Engineer: The target is an NADPH-dependent FMN reductase-like domain-containing protein from the Bacteroidota/Chlorobiota group.

Target sequence: MKKIFAINGSPRANSNSGLLLDSFLNGATKSHAGITQYRTNELNIKNCTGCLRCNLIKRCSLRDDDWEKISHEMQASDVIVFASPVYFHHFPAGVKTIIDRFRSFINVQITEESIIHTPWHEWKKDFVLLLSMGSSDPVDAKPIIELFEFMIEVLGPESRLHVIAGTRLAVSRQITMTREELEVLYPKLQIPVELAEKDAAVNKQILTTANELGAQLAEL

Starting binder: DDVIEEIRDKDGDVLLSVRIDPDNIVTINLRFNAGGVFLYQRTRASDPRALPLIRYALRQAERKL

The predicted pose of the binder on its target:
Amino acid sequence: MKKIFAINGSPRANSNSGLLLDSFLNGATKSHAGITQYRTNELNIKNCTGCLRCNLIKRCSLRDDDWEKISHEMQASDVIVFASPVYFHHFPAGVKTIIDRFRSFINVQITEESIIHTPWHEWKKDFVLLLSMGSSDPVDAKPIIELFEFMIEVLGPESRLHVIAGTRLAVSRQITMTREELEVLYPKLQIPVELAEKDAAVNKQILTTANELGAQLAEL
Amino acid sequence: DDVIEEIRDKDGDVLLSVRIDPDNIVTINLRFNAGGVFLYQRTRASDPRALPLIRYALRQAERKL
């Protein structure tokens, strides 16, 4: 049985990235995956303080929050999913707080020329990013993708990265809106109404792609 | 980077690209909209899932043509 660990990084109900996550997880359950998921606002995760004690003890020394629990669940998983809006070219703060605690998974050795990152245990997992952004231009997601490419190289270069991104998504539930609903919405957002037909079709395809990826990654 | 596969829409915009770099990393980039990345995948060429992922991306691209 594949184990999937998922973070819903949106602060809002019925968020576009949350709906992407729902579609992905629906596909994964059809393939009989075990699912553990959290919303970032349901977790008590303290900021990494940069104390570096994890270099000595091979785990984070901050243990009076939810990190110990979710770090074990992540390490035990086959698939790690982050569903998130893109805020100002990156993750919202709540997601980044979790990402900063990944520091505890690695040993860092500073050398004369560079820094060497060595994971305590090499990971071989599927990392999935389910992103929503208001921009038409996918460049807004590039810093997040680059961060995960770095994380994969450091934690286990045999891991895989999968990114599904929705664009021109400004309001809650928009990714599920019909052409007619988008025709009402787009003038209010000063978006050309003639984009509504194409965007409704693209949004439906993105949700389908997320569902099919969930089913695929949950297969043994 | 070598291009293994590239499909363009009727306007000449890249709909699908499949590339391999000198480190044998396969990247799959599938776009349904100008300016948007809708599916990006990265895996080692030796990974047994590389070919299934490429085939899936090709099927999605064909649905859009």
């Amino acid at each position: 049985m594949k184990k999937i660990f998922a973070i819903n990084g949106s602060p809002r109900a019925n968020s576009n990235s949350g709906l992407l996550l729902d579609s992905f997880l629906n596909g994964a359950t059809k393939s009989h995956a075990g699912i553990t998921q959290y919303r970032t606002n349901e977790l008590n995760i303290k900021n990494c303080t940069g104390c570096l004690r994890c270099n000595l003890i091979k785990r984070c020394s901050l243990r009076d929050d939810d990190w110990e629990k979710i770090s074990h669940e992540m390490q035990a998983s086959d698939v790690i999913v982050f569903a998130s809006p893109v805020y100002f070219h990156h993750f919202p703060a709540g997601v980044k707080t979790i990402i900063d605690r990944f520091r505890s998974f690695i040993n860092v050795q500073i050398t004369e020329e560079s820094i060497i990152h060595t994971p305590w245990h090499e990971w071989k997992k599927d990392f999935v990013l389910l992103l929503s952004m208001g921009s038409s231009d996918p460049v807004d997601a590039k810093p997040i993708i680059e961060l995960f490419e770095f994380m994969i190289e450091v934690l286990g270069p045999e891991s895989r990265l999968h990114v599904i991104a929705g664009t021109r998504l400004a309001v809650s539930r928009q990714i599920t809106m019909t052409r007619e609903e988008l025709e009402v919405l787009y003038p209010k957002l000063q978006i050309p109404v003639e984009l509504a037909e194409k965007d409704a079709a693209v949004n439906k395809q993105i949700l389908t792609t997320a569902n099919e990826l969930g089913a695929q990654l949950a297969e043994l | 980077d070598d291009v293994i596969e590239e499909i363009r829409d009727k306007d000449g915009d890249v709909l699908l690209s499949v590339r391999i770099d000198p480190d044998n990393i396969v990247t799959i980039n599938l776009r349904f909209n100008a300016g948007g990345v809708f599916l990006y995948q990265r895996t080692r060429a030796s990974d047994p899932r590389a070919l299934p992922l490429i085939r899936y991306a090709l099927r999605q691209a064909e649905r859009k043509l």

Analyst: Every structure and binding outcome here is predicted, and none comes from measurement.

Engineer: What does Asn33→Asp/Tyr40→Arg/Gln41→Thr do to the binder?

Analyst: It is expected to hurt badly. In the starting binder, loop residue Asn33 hydrogen-bonds to target Lys198. On the binder's fourth strand, Tyr40 rests against target Ile145 and Val163, and Gln41 hydrogen-bonds to target His162. The variant has no reliable placement, and no single change can be blamed.

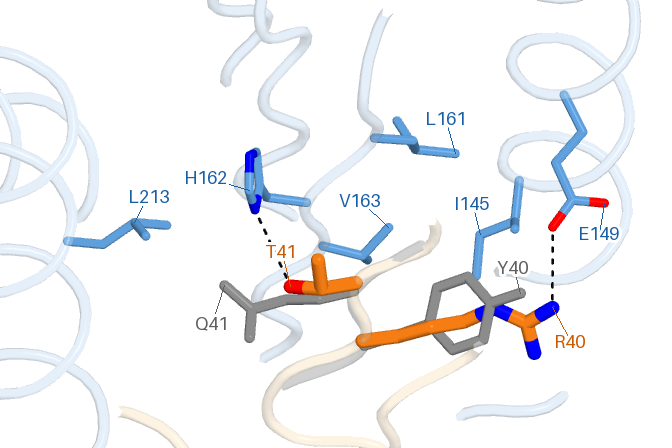
Tyr40→Arg/Gln41→Thr, with old side chains gray, new ones orange, and target residues, including Ile145, Glu149 and His162, blue. Each close-up shows one of several predicted models, with close polar atoms joined by dashes; some don't hold up in repeat predictions, and the text doesn't count them.

Engineer: And Gly36→Asp/Phe38→Met/Leu39→Pro, on the same parent sequence?

Analyst: The modelled interface deteriorates sharply, leaving no dependable pose. Binder Gly36 and Leu39 only graze the target in the parent sequence, but Phe38 pairs its backbone with target Ala165. Proline lacks a backbone NH and may distort this strand, although its effect is not isolated.

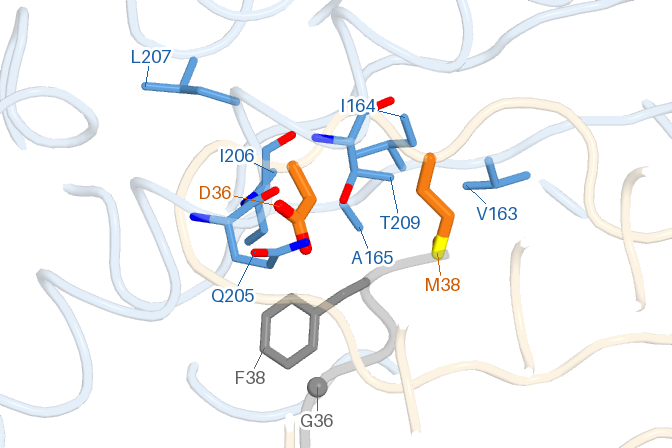
Phe38→Met/Gly36→Asp laid onto the earlier pose, near target Val163, Ala165 and Ile206.

Engineer: What about Lys64→Gln?

Analyst: That is expected to help greatly, and it enters the parent sequence. On the binder's helix, Lys64 simply lies against target Gln205. Glutamine keeps that contact and adds a hydrogen bond, plausibly because two amides offer each other both donors and acceptors. The helix also gains backbone hydrogen bonds from Pro52 to target Gln216 and from Gln60 to target Gln205, so it may sit better overall.

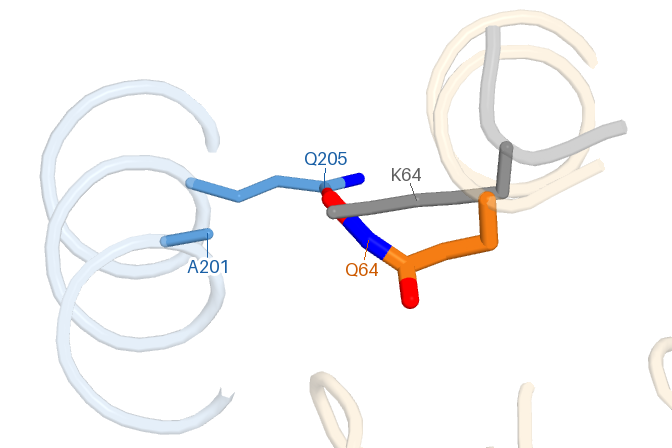
Lys64→Gln beside target Ala201 and Gln205.

Engineer: How does Arg44→Ile fare?

Analyst: It is expected to hurt severely. Arg44, on the binder's strand, forms a salt bridge with target Glu158. Isoleucine cannot pair with that charge, which may explain the result, but the variant's position is too uncertain to describe new contacts.

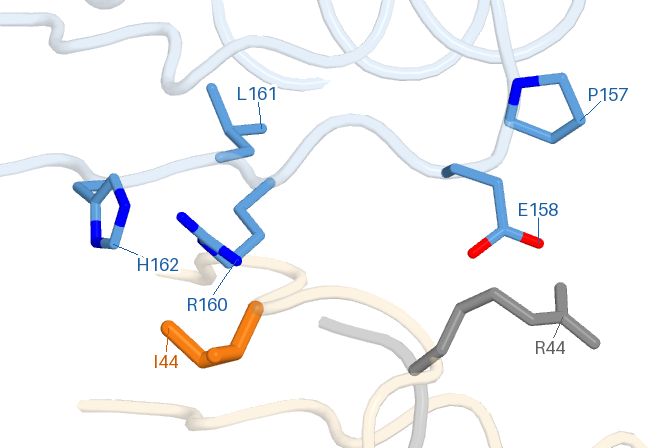
Arg44→Ile laid onto the earlier pose, near target Pro157, Glu158 and Arg160.

Engineer: What happens with Tyr40→Arg alone?

Analyst: The modelled interface deteriorates greatly. Binder Tyr40 covers target Ile145, Leu161 and Val163 while hydrogen-bonding to Glu149. Arginine keeps the backbone pairing and makes a salt bridge with that glutamate, but loses the packing against target Leu161 and Val163. A charge pair seems a poor substitute for a ring over this hydrophobic patch.

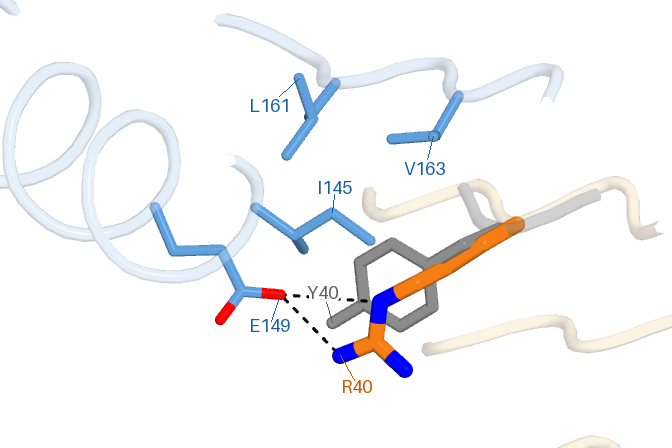
Tyr40→Arg among target Ile145, Glu149, Leu161 and Val163.

Engineer: And next door, Gln41→Lys?

Analyst: This is expected to hurt a great deal, and no trustworthy pose emerges. Binder Gln41 both leans on target His162 and hydrogen-bonds to it. A neutral amide may suit histidine better than a positive group that can only donate hydrogen bonds.

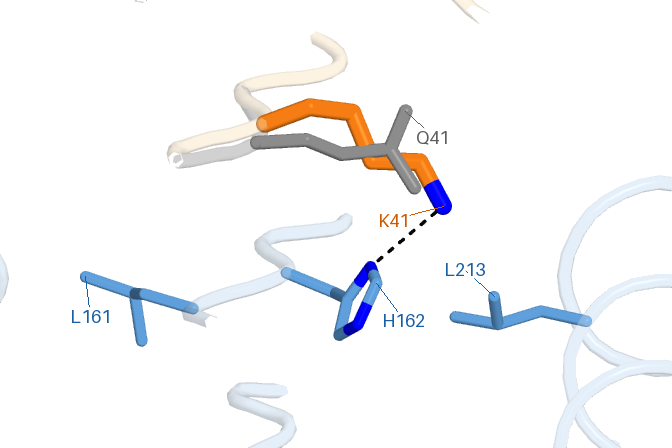
Gln41→Lys near target Leu161, His162 and Leu213.

Engineer: What does Leu39→Gly do?

Analyst: The modelled interface deteriorates markedly. Binder Leu39 only brushes target Val163 and Ile164, and glycine still brushes the former, so direct contacts explain little. Glycine's flexibility may loosen the strand, or the leucine may support the binder's own fold.

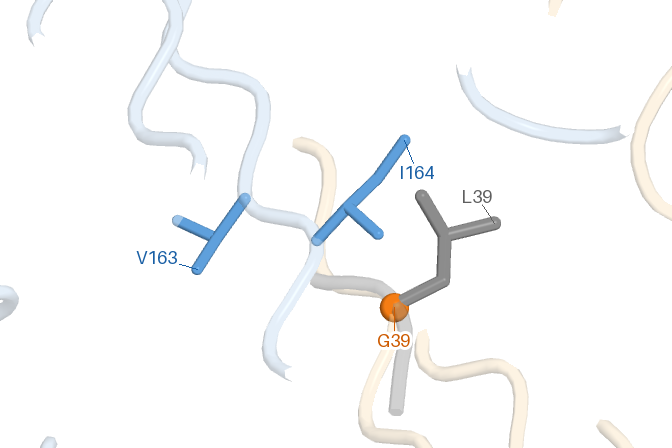
Leu39→Gly opposite target Val163 and Ile164.

Engineer: How about Phe38→Tyr?

Analyst: It is expected to hurt. Binder Phe38 nestles among target Pro138, Ile145, Val163 and Ala165. Tyrosine retains the backbone bond and most of that packing, but loses target Val163. Its hydroxyl is probably unwelcome in such nonpolar surroundings.

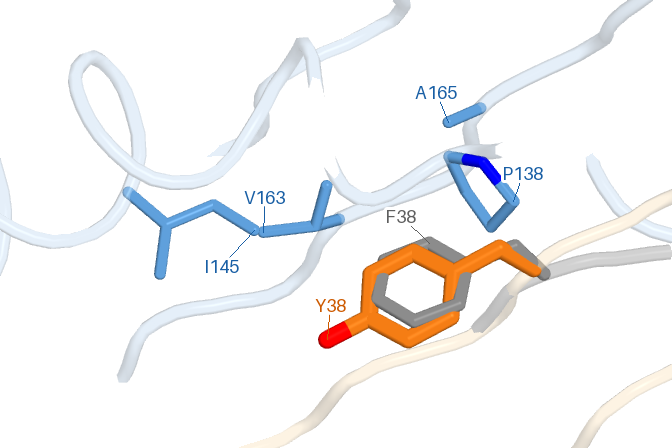
Phe38→Tyr among target Pro138, Ile145, Val163 and Ala165.

Engineer: What comes of the round with Leu39→Ile/Thr43→Tyr/Leu53→Tyr?

Analyst: Together they are expected to hurt substantially. On the binder's strand, Ile39 now reaches target Thr209, and Tyr43 lies against target Arg160 as threonine does. On the helix, Tyr53 keeps leucine's contact with target His162 and adds Arg160 and Gln216. However, binder Pro52 and Tyr56 lose their hydrogen bonds to target Gln216 and Thr209, respectively. Extra bulk may displace the helix, though the responsible change is unclear.

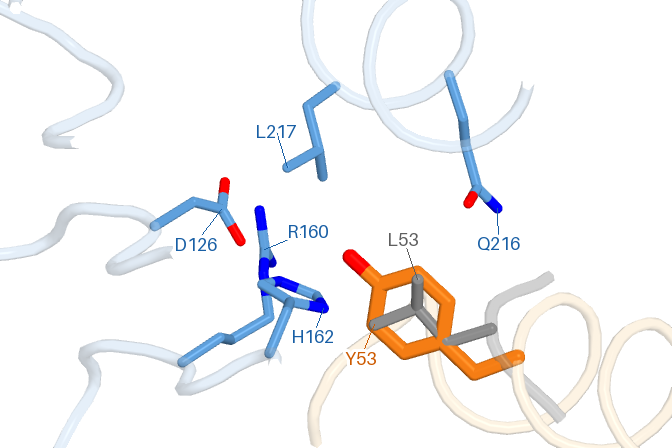
Leu53→Tyr near target Arg160, His162 and Gln216.

Engineer: And Gly35→Asn/Arg42→Tyr/Gln64→Tyr?

Analyst: The modelled interface deteriorates steeply, with no credible placement. In the parent sequence, loop residue Gly35 skims target Thr167, strand residue Arg42 lies against target Glu149, and Gln64 hydrogen-bonds to target Gln205. Removing a positive charge beside glutamate could matter, as could losing the amide, but this round cannot separate the changes.

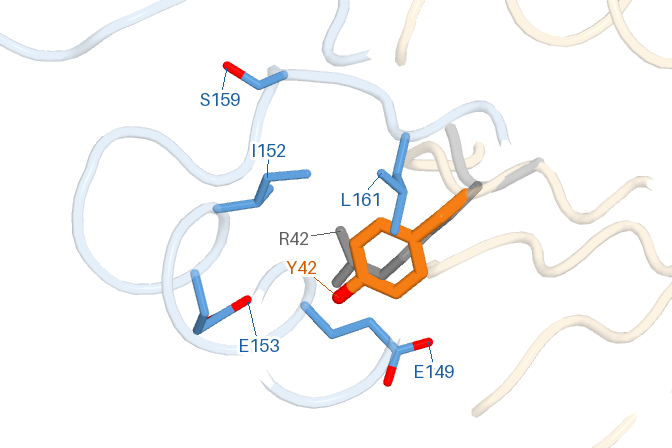
Arg42→Tyr near target Glu149, Glu153 and Leu161.

Engineer: What is the effect of Tyr56→Met?

Analyst: It is expected to hurt considerably. Tyr56, on the binder's helix, sits against target Glu212, Leu213 and Gln216 and hydrogen-bonds to the backbone of Thr209. Methionine keeps the packing partners without that bond, and binder Arg44 loses its salt bridge. A flexible chain may fill this surface less well than a flat ring.

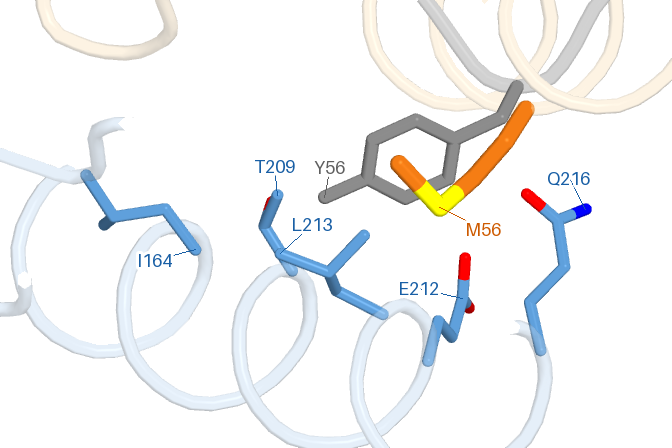
Tyr56→Met beside target Thr209, Glu212, Leu213 and Gln216.

Engineer: What about Thr43→Phe/Pro52→Ser/Tyr56→Phe?

Analyst: The modelled interface improves, and all three join the parent sequence. Binder Phe43 maintains the contact with target Arg160. Ser52 keeps proline's backbone bond to target Gln216 and adds one through its side chain. Phe56 retains tyrosine's packing and rests against target Thr209 instead of hydrogen-bonding to it. That suggests the hydroxyl is dispensable, though the credit belongs to the set.

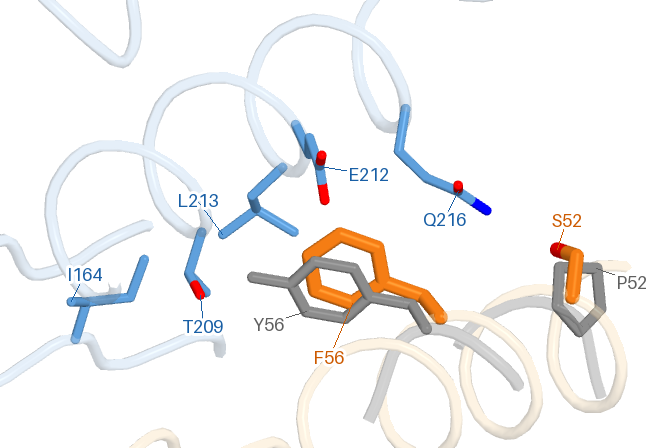
Tyr56→Phe/Pro52→Ser beside target Thr209, Glu212, Leu213 and Gln216.

Engineer: How does Gln60→Tyr compare?

Analyst: It is expected to hurt. From the binder's helix, Gln60 hydrogen-bonds to target Thr209 and Glu212. Tyrosine spreads across both and target Thr208, but bonds only to the glutamate. Binder Ala34 also loses touch with target Lys198 and Val202. The compact amide apparently fits this polar spot better.

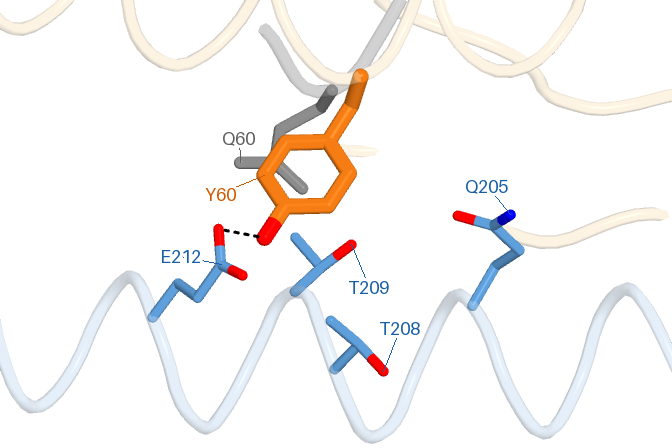
Gln60→Tyr near target Thr208, Thr209 and Glu212.

Engineer: And Val37→Ala?

Analyst: This change is expected to help, so the parent sequence takes it on. In the binder's loop, Val37 touches target Gly166, Thr167, Val202 and Ile206. Alanine gives up that packing and makes a backbone hydrogen bond to target Thr167. The smaller side chain may let the backbone settle into bonding position.

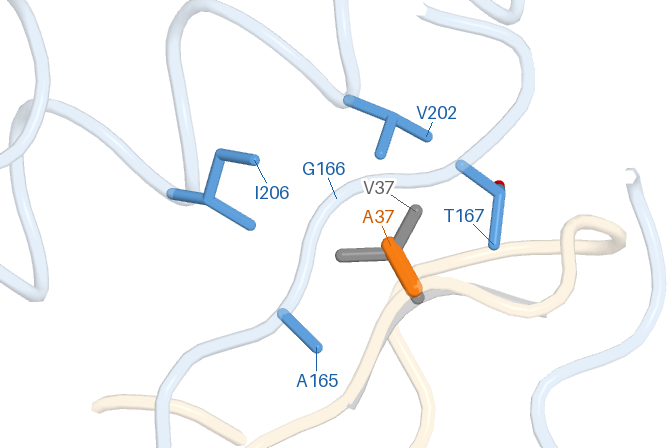
Val37→Ala near target Gly166, Thr167, Val202 and Ile206.

Engineer: What does Arg49→Gln do?

Analyst: The modelled interface holds about level, and the parent sequence keeps arginine. On the binder's helix, Arg49 sits near the positive target residues Lys2 and Arg160, yet hydrogen-bonds to the target backbone at Gln216 and Glu219. Glutamine, lying against target Arg160 and Leu220, sheds both the like charge and those bonds, so the effects may cancel.

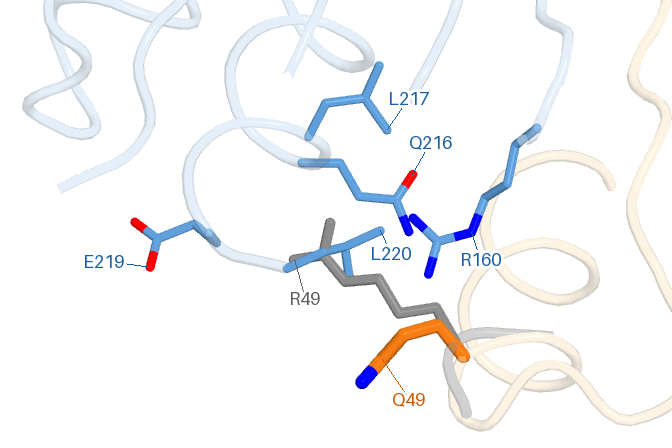
Arg49→Gln near target Arg160, Gln216, Glu219 and Leu220.

Engineer: Which design ranks highest overall?

Analyst: The one carrying Val37→Ala/Thr43→Phe/Pro52→Ser/Tyr56→Phe/Lys64→Gln. Its interface is confidently modelled and predicted to be far better than the starting one.

Its sequence: DDVIEEIRDKDGDVLLSVRIDPDNIVTINLRFNAGGAFLYQRFRASDPRALSLIRFALRQAERQL

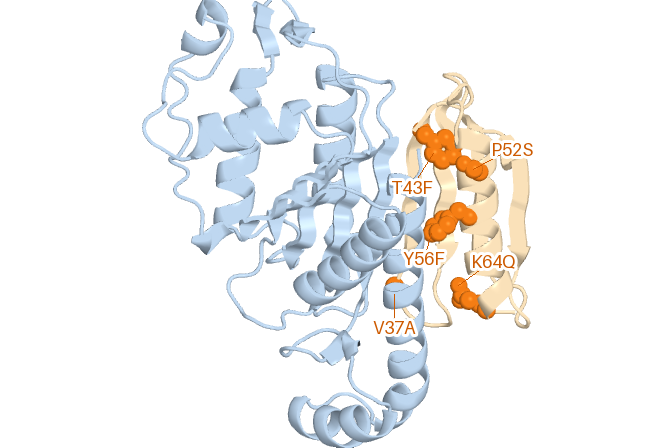
The whole final complex, with the target pale blue, the binder pale orange, and side chains that differ from the start as orange spheres.

Engineer: So what does this target want from a binder?

Analyst: The predictions favor a strand whose backbone pairs with target Ala165, Val163 and Leu161 through binder positions 38, 40 and 42. Along it, they favor Phe38 and Tyr40 over the hydrophobic patch, Gln41 beside target His162, and arginines at 42 and 44 facing target glutamates. A small residue suits loop position 37.

On the binder's helix, they favor an aromatic ring at 56 and glutamines at 60 and 64, although Gln64 has no clear target contact in the final model. Binder Phe43, Ser52 and Phe56 are supported only as a group.

They argue against glycine at binder position 39, positive charges at 40 or 41, isoleucine at 44, methionine at 56, and tyrosine at 38 or 60.